# Fitting a nanobody to the phage regulator AlpA

A lone tryptophan sits among charged helical residues, beside a short loop, at this site on AlpA, a phage transcriptional regulator from Pseudomonadota. The binder is a nanobody. All structures and effects described here come from computation, not experiment.

Target sequence: MRRTIRRHQLREMVPLADTTIYDMEQRGEFPQRFYLTSRCVVWDLSEVEAWLEERRRASRAKAVKRAPIPDVQLRKTRPIKHPARA

Starting nanobody: AVQLQASGGGFVQPGGSLRLSCAASGFPVSRSSLGWFRQAPGKEREFVSAIRQNGGTTYYADSVKGRFTISRDNSKNTVYLQMNSLRAEDTATYYCARFRFLLEDSVYSESVVSVWGQGTQVTVSS

Backbone model:
Amino acid sequence: MRRTIRRHQLREMVPLADTTIYDMEQRGEFPQRFYLTSRCVVWDLSEVEAWLEERRRASRAKAVKRAPIPDVQLRKTRPIKHPARA
Amino acid sequence: AVQLQASGGGFVQPGGSLRLSCAASGFPVSRSSLGWFRQAPGKEREFVSAIRQNGGTTYYADSVKGRFTISRDNSKNTVYLQMNSLRAEDTATYYCARFRFLLEDSVYSESVVSVWGQGTQVTVSS
Repeated sequence: MRRTIRRHQLREMVPLADTTIYDMEQRGEFPQRFYLTSRCVVWDLSEVEAWLEERRRASRAKAVKRAPIPDVQLRKTRPIKHPARA
Repeated sequence: AVQLQASGGGFVQPGGSLRLSCAASGFPVSRSSLGWFRQAPGKEREFVSAIRQNGGTTYYADSVKGRFTISRDNSKNTVYLQMNSLRAEDTATYYCARFRFLLEDSVYSESVVSVWGQGTQVTVSS
């Protein structure tokens, strides 16, 4: 059985205003809510997680284009007196 | 049950036109983002076009811009793909798809598709 979440659980995962989420849903930019009962709306947890992953992926792609800081340069310039493993 | 039924494929000469239809059942097309993917033999399935729910913003792969037009008829619960100026490279099986969501700045990959229709074959040949 797929897990569903209520509005309070959604707000913890996606800290946006209710009207923002509603507007995104209306534009098709967010997973669509559905009725569990006539008075209970929920979201599919895995769809919300997929949405978060796509937002994270899109943010990483934009950061690469805007700030080309190669990891190689950071690793090459680290002195051995600066432990960076923690 | 949620279903998508694609139709309208066929044989056409280069420069010709076809209109594909995607009839939806079990959900209103006005509340869903729908689109088209295609797969040529030996190639990966690729994004062709999409139409966003409600406001109807449309998106196109670069290879089809200016030649293909996606549209929606809410009264018939159907999405259309008008394909003009067809070329041999448009030959593929075309699949109607419903998106979980459609982000403006995301790659329109198969990973965001929630429902697939069966394919309809489009063949562009002399």

Numbering runs sequentially along each chain, without an antibody scheme. Target residues take three-letter names (Trp51), while binder residues are spelled out (serine 33).

## The target's loop and neighbouring helix

Serine 33 grazes the target's Gly28, and leucine 103 rests against Glu29, Glu54 and Arg55. If we change serine 33 to asparagine and leucine 103 to histidine, does predicted binding go down? No, it goes up, and this becomes the running best. Asparagine hydrogen-bonds to the Gly28 backbone, histidine stays against Glu29 and Arg55, and the backbone of valine 107 gains a bond to Glu54. Either substitution could be responsible.

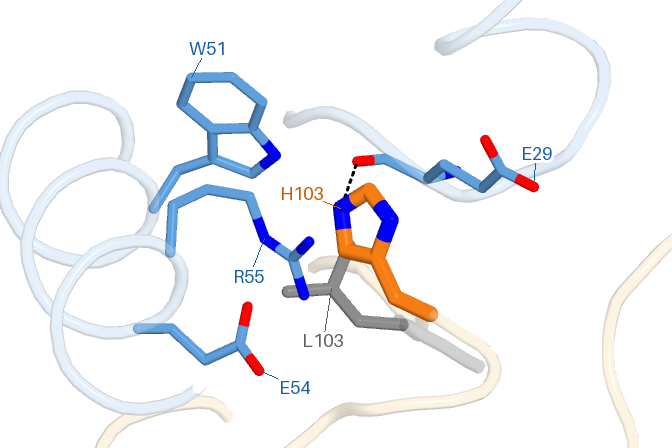
Leucine 103 to histidine, with the old side chain gray, the new one orange, and target Glu29, Trp51, Glu54 and Arg55 blue. Dashes in these pictures mark polar contacts in a single prediction; the text goes by what most predictions agree on, which may be fewer bonds.

Arginine 52 forms a salt bridge with Glu29, and serine 111 brushes Arg57. Phenylalanine 101 nestles among Glu29, Phe30, Pro31, Ala50, Trp51 and Glu54. How does changing arginine 52 to tyrosine, phenylalanine 101 to tyrosine and serine 111 to lysine rank against the running best? The running best is predicted to bind far more strongly. The variant has no reliable placement, so contacts cannot explain why.

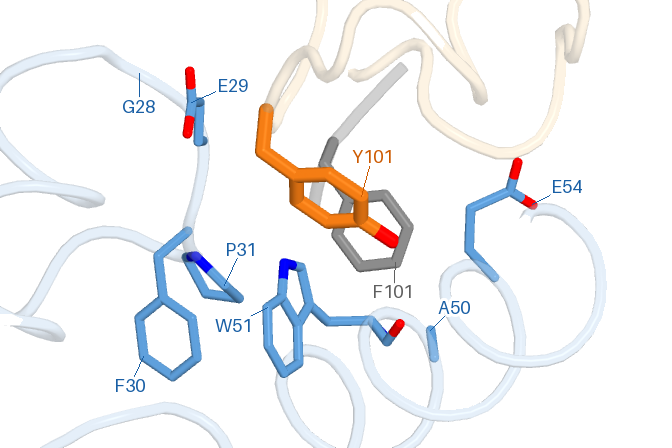
Phenylalanine 101 to tyrosine, near target Phe30, Pro31 and Trp51.

Glutamine 53 hydrogen-bonds to the backbones of Glu25 and Gln26. Is glutamine 53 to glutamate, with phenylalanine 101 to valine, positive, negative or null for affinity? Strongly negative, the prediction says. No convincing pose emerges. Glutamate cannot donate to backbone carbonyls, and valine probably underfills the ring's pocket.

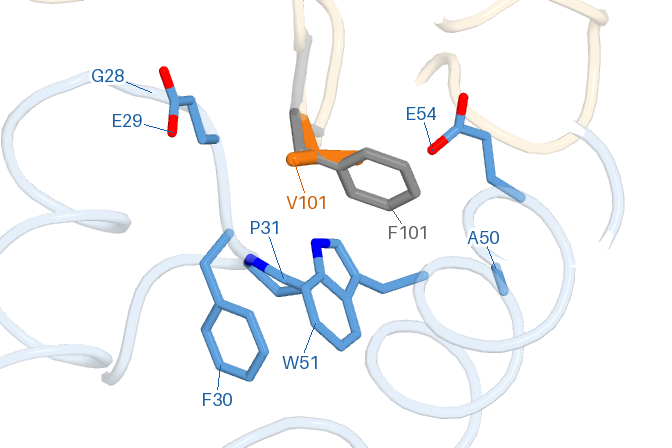
Phenylalanine 101 to valine, overlaid on the earlier pose near target Pro31 and Trp51.

Glycine 55 has no lasting contact, while histidine 103 meets Glu29 and Arg55. Does changing glycine 55 to aspartate and histidine 103 to leucine lower predicted binding? Yes, it drops. Leucine touches Glu29 and Glu54, but valine 107 releases Glu54 and Arg57, and glutamine 53 loses its Gln26 bond, suggesting a looser fit overall.

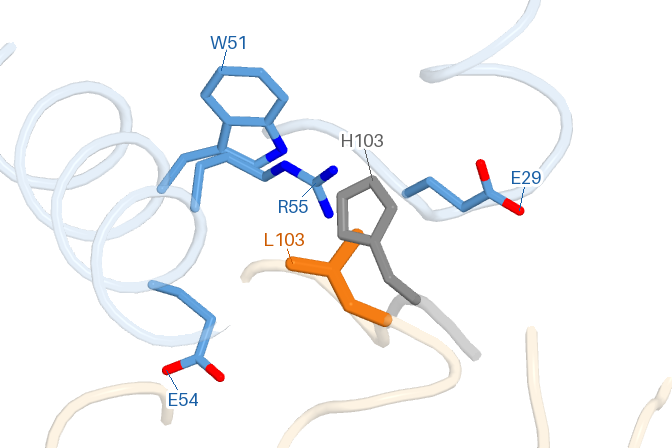
Histidine 103 to leucine, near target Glu29, Glu54 and Arg55.

## CDR3 around the target's Glu54

In CDR3, the nanobody's third binding loop, serine 106 and the backbone of valine 107 both hydrogen-bond to Glu54. Which binds better, the running best or a variant taking serine 106 to tryptophan and valine 107 to methionine? The running best, by a wide computed margin. The variant cannot be placed reliably, perhaps because its larger side chains crowd the helix.

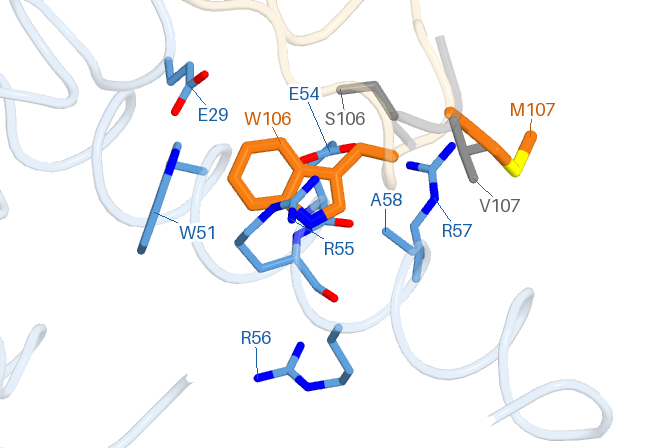
Serine 106 to tryptophan and valine 107 to methionine, overlaid on the earlier pose near target Glu54 and Arg57.

How does affinity fare with phenylalanine 101 to leucine and serine 106 to aspartate, both at positions touching Glu54? The predicted effect is strongly negative. The pose is uncertain, but leucine lacks the ring's broad face, and aspartate may repel Glu54.

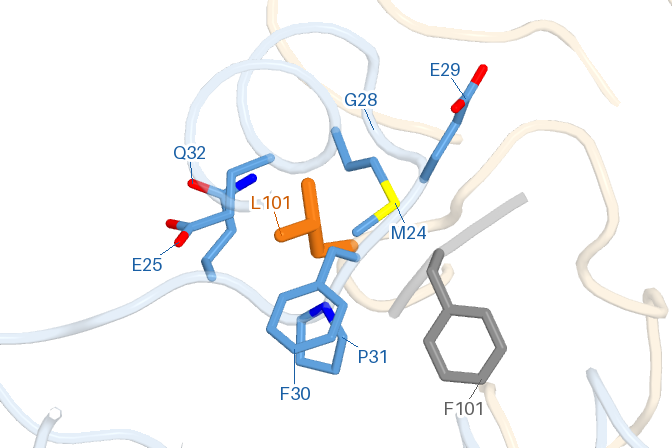
Phenylalanine 101 to leucine, overlaid on the earlier pose near target Glu29, Phe30 and Pro31.

Valine 107 leans on Arg57, which serine 111 only skims. Does predicted binding fall with phenylalanine 101 to tyrosine, valine 107 to tyrosine and serine 111 to glutamate? Yes, sharply. There is no dependable structure to help separate the three effects.

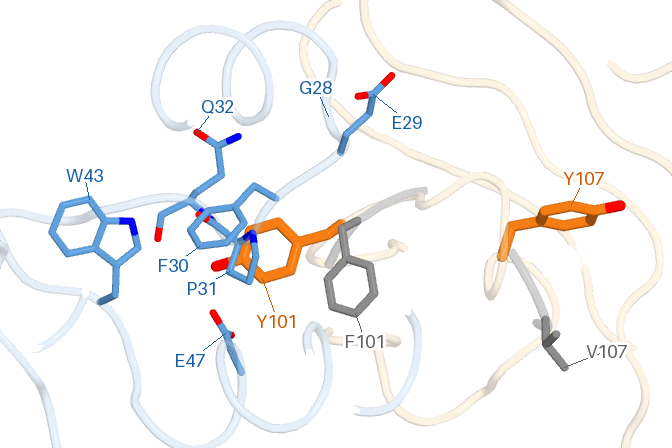
Phenylalanine 101 and valine 107 each to tyrosine, overlaid on the earlier pose near target Pro31, Trp43 and Glu47.

Leucine 102 shares a backbone-to-backbone hydrogen bond with Gly28. Where does leucine 102 to histidine, with phenylalanine 101 to tyrosine, rank? Far below the running best in predicted affinity. Again the pose is unresolved. The recurring tyrosine is a suspect, although it has not been tested alone.

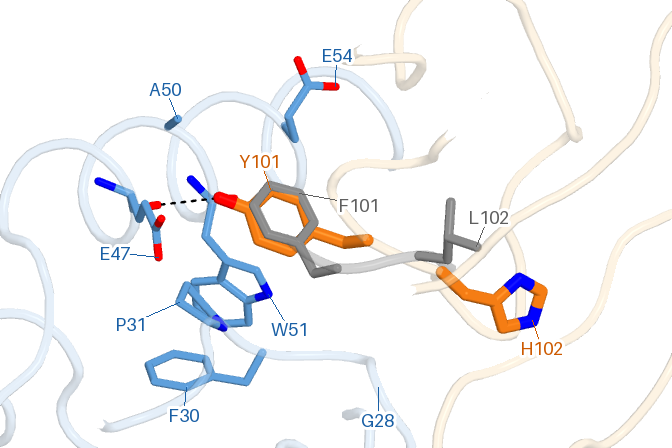
Phenylalanine 101 to tyrosine and leucine 102 to histidine, near target Gly28 and Trp51.

## CDR2 and the flanks of CDR3

Glutamine 53 bonds to the Glu25 and Gln26 backbones, and arginine 100 forms a salt bridge with Glu47. Is changing glutamine 53 to asparagine and arginine 100 to alanine positive, negative or null for predicted affinity? Positive, most likely, and both carry forward. The pose shifts, asparagine bonds to the Gln26 and Gly28 backbones, and alanine still touches Glu47. Shorter side chains may seat the binder better, outweighing the lost bridge.

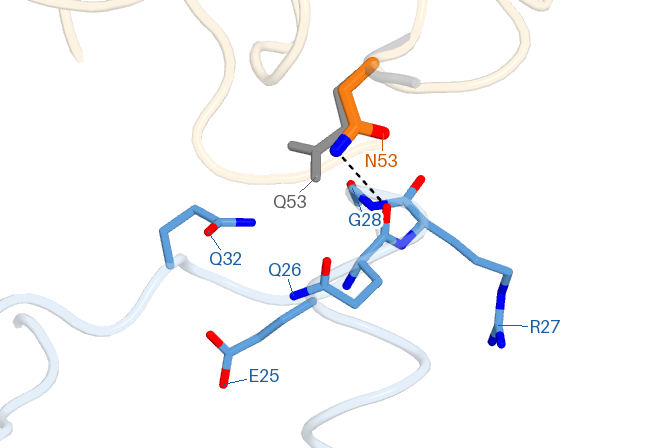
Glutamine 53 to asparagine near target Gln26 and Gly28, with the old binder overlaid on the new pose.

Asparagine 54 bonds to the Gln26 backbone, while glutamate 104 just reaches Pro83. If we change asparagine 54 to histidine and glutamate 104 to tyrosine, does modelled binding weaken? Yes, it does. In a shifted pose, the new histidine lies against Arg27 and tyrosine finds no steady partner. Losing the Gln26 bond, and another from histidine 103 to Glu29, may explain the drop.

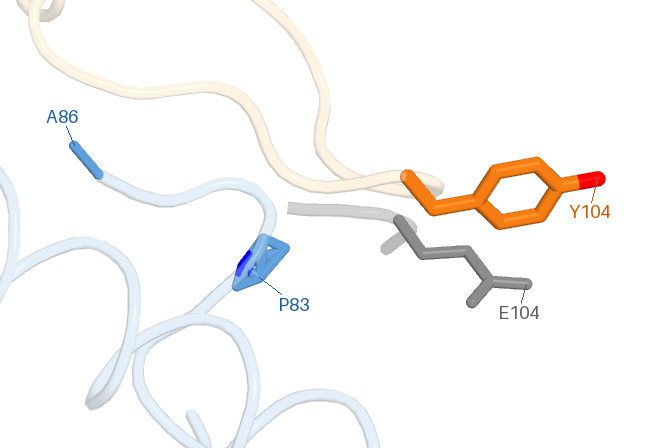
Glutamate 104 to tyrosine, with target Pro83 and Ala86.

Glutamate 110 has no stable target contact, and valine 112 grazes Ala50. With glutamate 110 to valine and valine 112 to isoleucine, which design is predicted to bind more strongly? The variant, which becomes the running best. The pose moves, but valine 110 remains unengaged and isoleucine only brushes Glu54, so the contacts leave the gain unexplained.

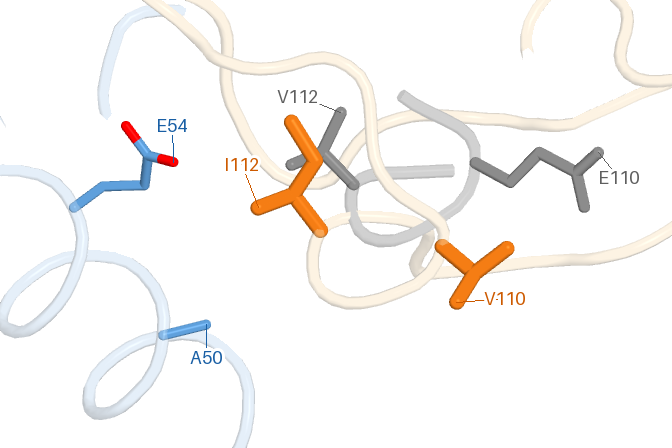
Glutamate 110 to valine and valine 112 to isoleucine, with target Ala50 and Glu54.

Valine 107 now only skims Glu54 and Arg57, and tyrosine 108 has no regular target partner. How should we rate valine 107 to alanine with tyrosine 108 to serine? Most likely negative for computed affinity. Neither new residue engages the target, and aspartate 105 loses its salt bridge to Arg55 as the pose shifts. The larger residues may support the loop's shape.

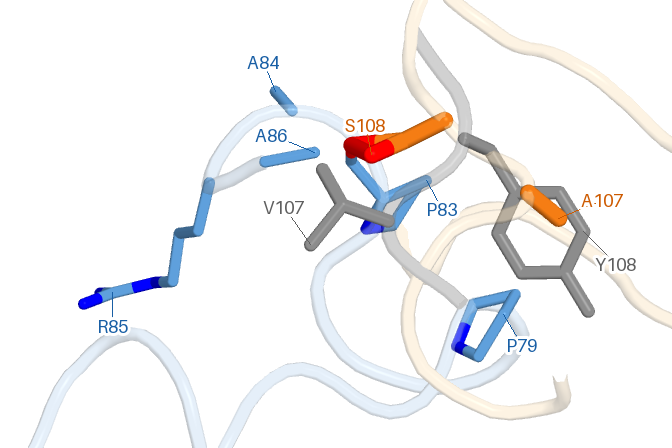
Valine 107 to alanine and tyrosine 108 to serine, with target Pro79, Pro83 and Arg85 and the old binder overlaid on the new pose.

## Around the target's Glu29 and Arg55

Histidine 103 now hydrogen-bonds to Trp51, Arg55 and the Glu29 backbone, while aspartate 105 pairs with Arg55. Does changing histidine 103 to aspartate and aspartate 105 to lysine reduce predicted binding? Yes, it falls. The pose shifts and the new aspartate takes over the Arg55 bridge, but histidine's hydrogen bonds are gone and lysine approaches the like-charged Lys62. Both changes could contribute.

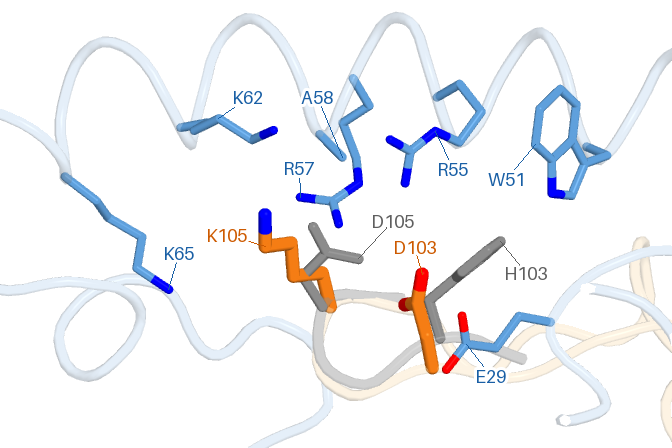
Histidine 103 to aspartate and aspartate 105 to lysine, near target Glu29, Arg55 and Lys62.

Alanine 100 touches Glu47, and histidine 103 holds those same bonds. How does reverting alanine 100 to arginine and histidine 103 to leucine compare? The running best is predicted to be much stronger. Arginine regains its Glu47 bridge in a shifted pose, but leucine merely rests on Glu29. The bridge apparently cannot make up for histidine's polar contacts.

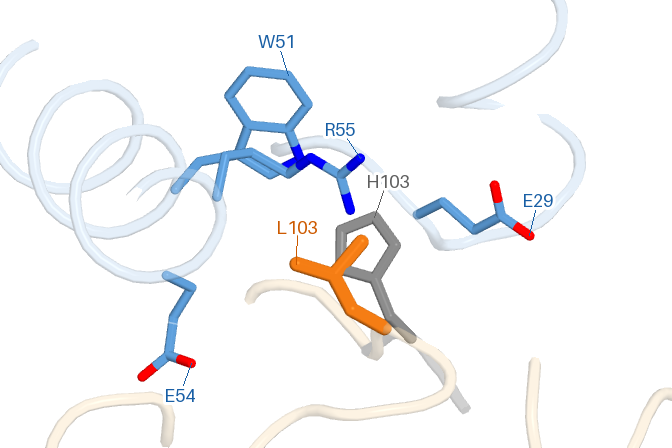
Histidine 103 to leucine, near target Glu29, Trp51 and Arg55.

Valine 29 has no steady contact, while arginine 52 and aspartate 105 form salt bridges with Glu29 and Arg55, respectively. Do valine 29 to isoleucine, arginine 52 to serine and aspartate 105 to glycine help or hurt predicted affinity? They most likely help, and all three carry forward. Both bridges vanish and the pose shifts. Asparagine 33 settles against Gly28, asparagine 53 adds a bond to the Glu25 backbone, and histidine 103 trades Glu29 and Trp51 for a bond to Glu54. The smaller serine and flexible glycine may permit this reseating.

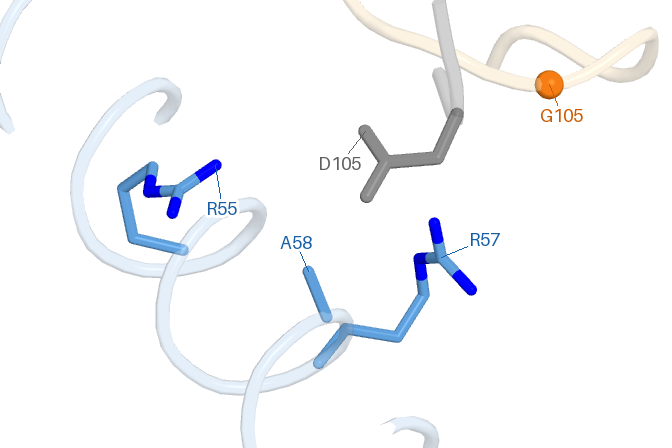
Aspartate 105 to glycine, with target Arg55, Arg57 and Ala58.

## The target's exposed backbone and Trp51 pocket

Proline 28 makes no lasting contact, asparagine 53 bonds to the Glu25, Gln26 and Gly28 backbones, and histidine 103 holds Glu54. Where does a variant taking proline 28 to threonine, asparagine 53 to glutamine and histidine 103 to threonine rank? Its predicted binding is far weaker. Threonine 28 stays unengaged, glutamine touches Gly28 without bonding to it, and threonine 103 lies against Glu29. The missing Gly28 and Glu54 bonds are plausible causes.

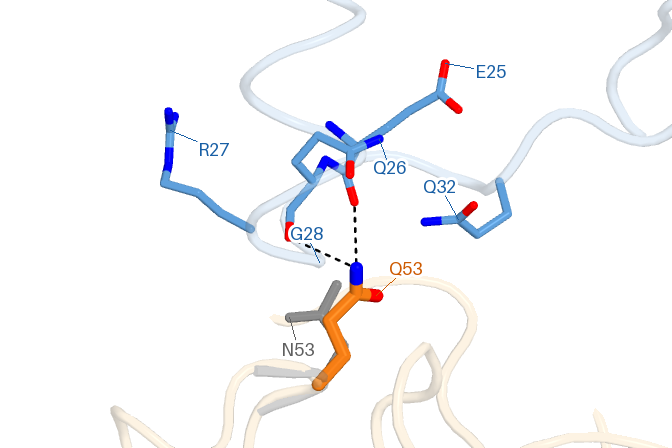
Asparagine 53 to glutamine near target Glu25, Gln26 and Gly28, with the old binder overlaid on the new pose.

Alanine 100 still meets Glu47, and phenylalanine 101 fills its pocket beside Trp51. Is alanine 100 to methionine, with phenylalanine 101 to tyrosine, positive, negative or null? Strongly negative for predicted affinity. Both positions keep their neighbours, and tyrosine even bonds to the Ala50 backbone, but histidine 103 loses its Glu54 bond. Accommodating the hydroxyl may be costly, though the contacts hardly explain so large a drop.

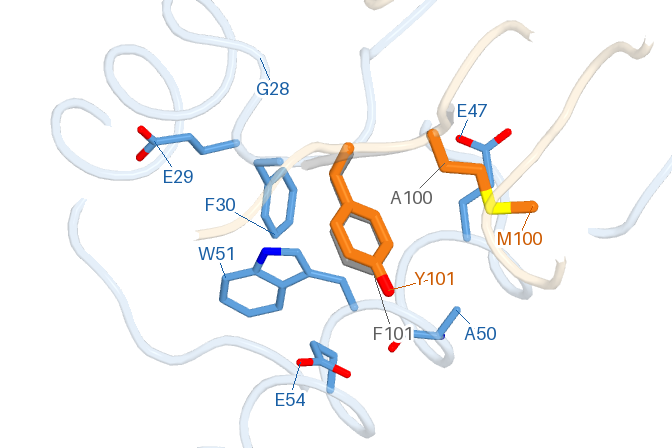
Alanine 100 to methionine and phenylalanine 101 to tyrosine, near target Glu47, Ala50 and Trp51.

## The whole interface

The best design overall carries isoleucine 29, asparagine 33, serine 52, asparagine 53, alanine 100, histidine 103, glycine 105, valine 110 and isoleucine 112. Its interface is confidently modelled, and it is predicted to bind far better than the starting nanobody.

Its sequence: AVQLQASGGGFVQPGGSLRLSCAASGFPISRSNLGWFRQAPGKEREFVSAISNNGGTTYYADSVKGRFTISRDNSKNTVYLQMNSLRAEDTATYYCARFAFLHEGSVYSVSIVSVWGQGTQVTVSS

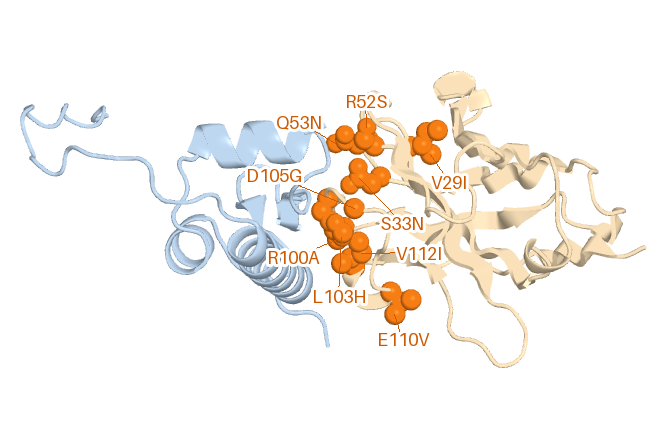
The final complex, with the target pale blue, the binder pale orange and side chains that differ from the start as orange spheres.

Because the substitutions came in groups, individual preferences remain inferences. The predictions favor phenylalanine 101 between the target's loop and the Trp51 helix. They also favor hydrogen bonds to the backbone around Gly28, supplied by short amides at binder positions 33 and 53 and by the main chain of leucine 102. Histidine suits position 103, where it reaches Glu54, and a small alanine suffices at 100.

The predictions argue against tyrosine, leucine or valine at 101, against leucine, aspartate or threonine at 103, and against adding bulk at 106 and 107 together. Salt bridges appear expendable: despite its many charges, this site seems to reward a well-seated aromatic ring and neutral hydrogen bonds.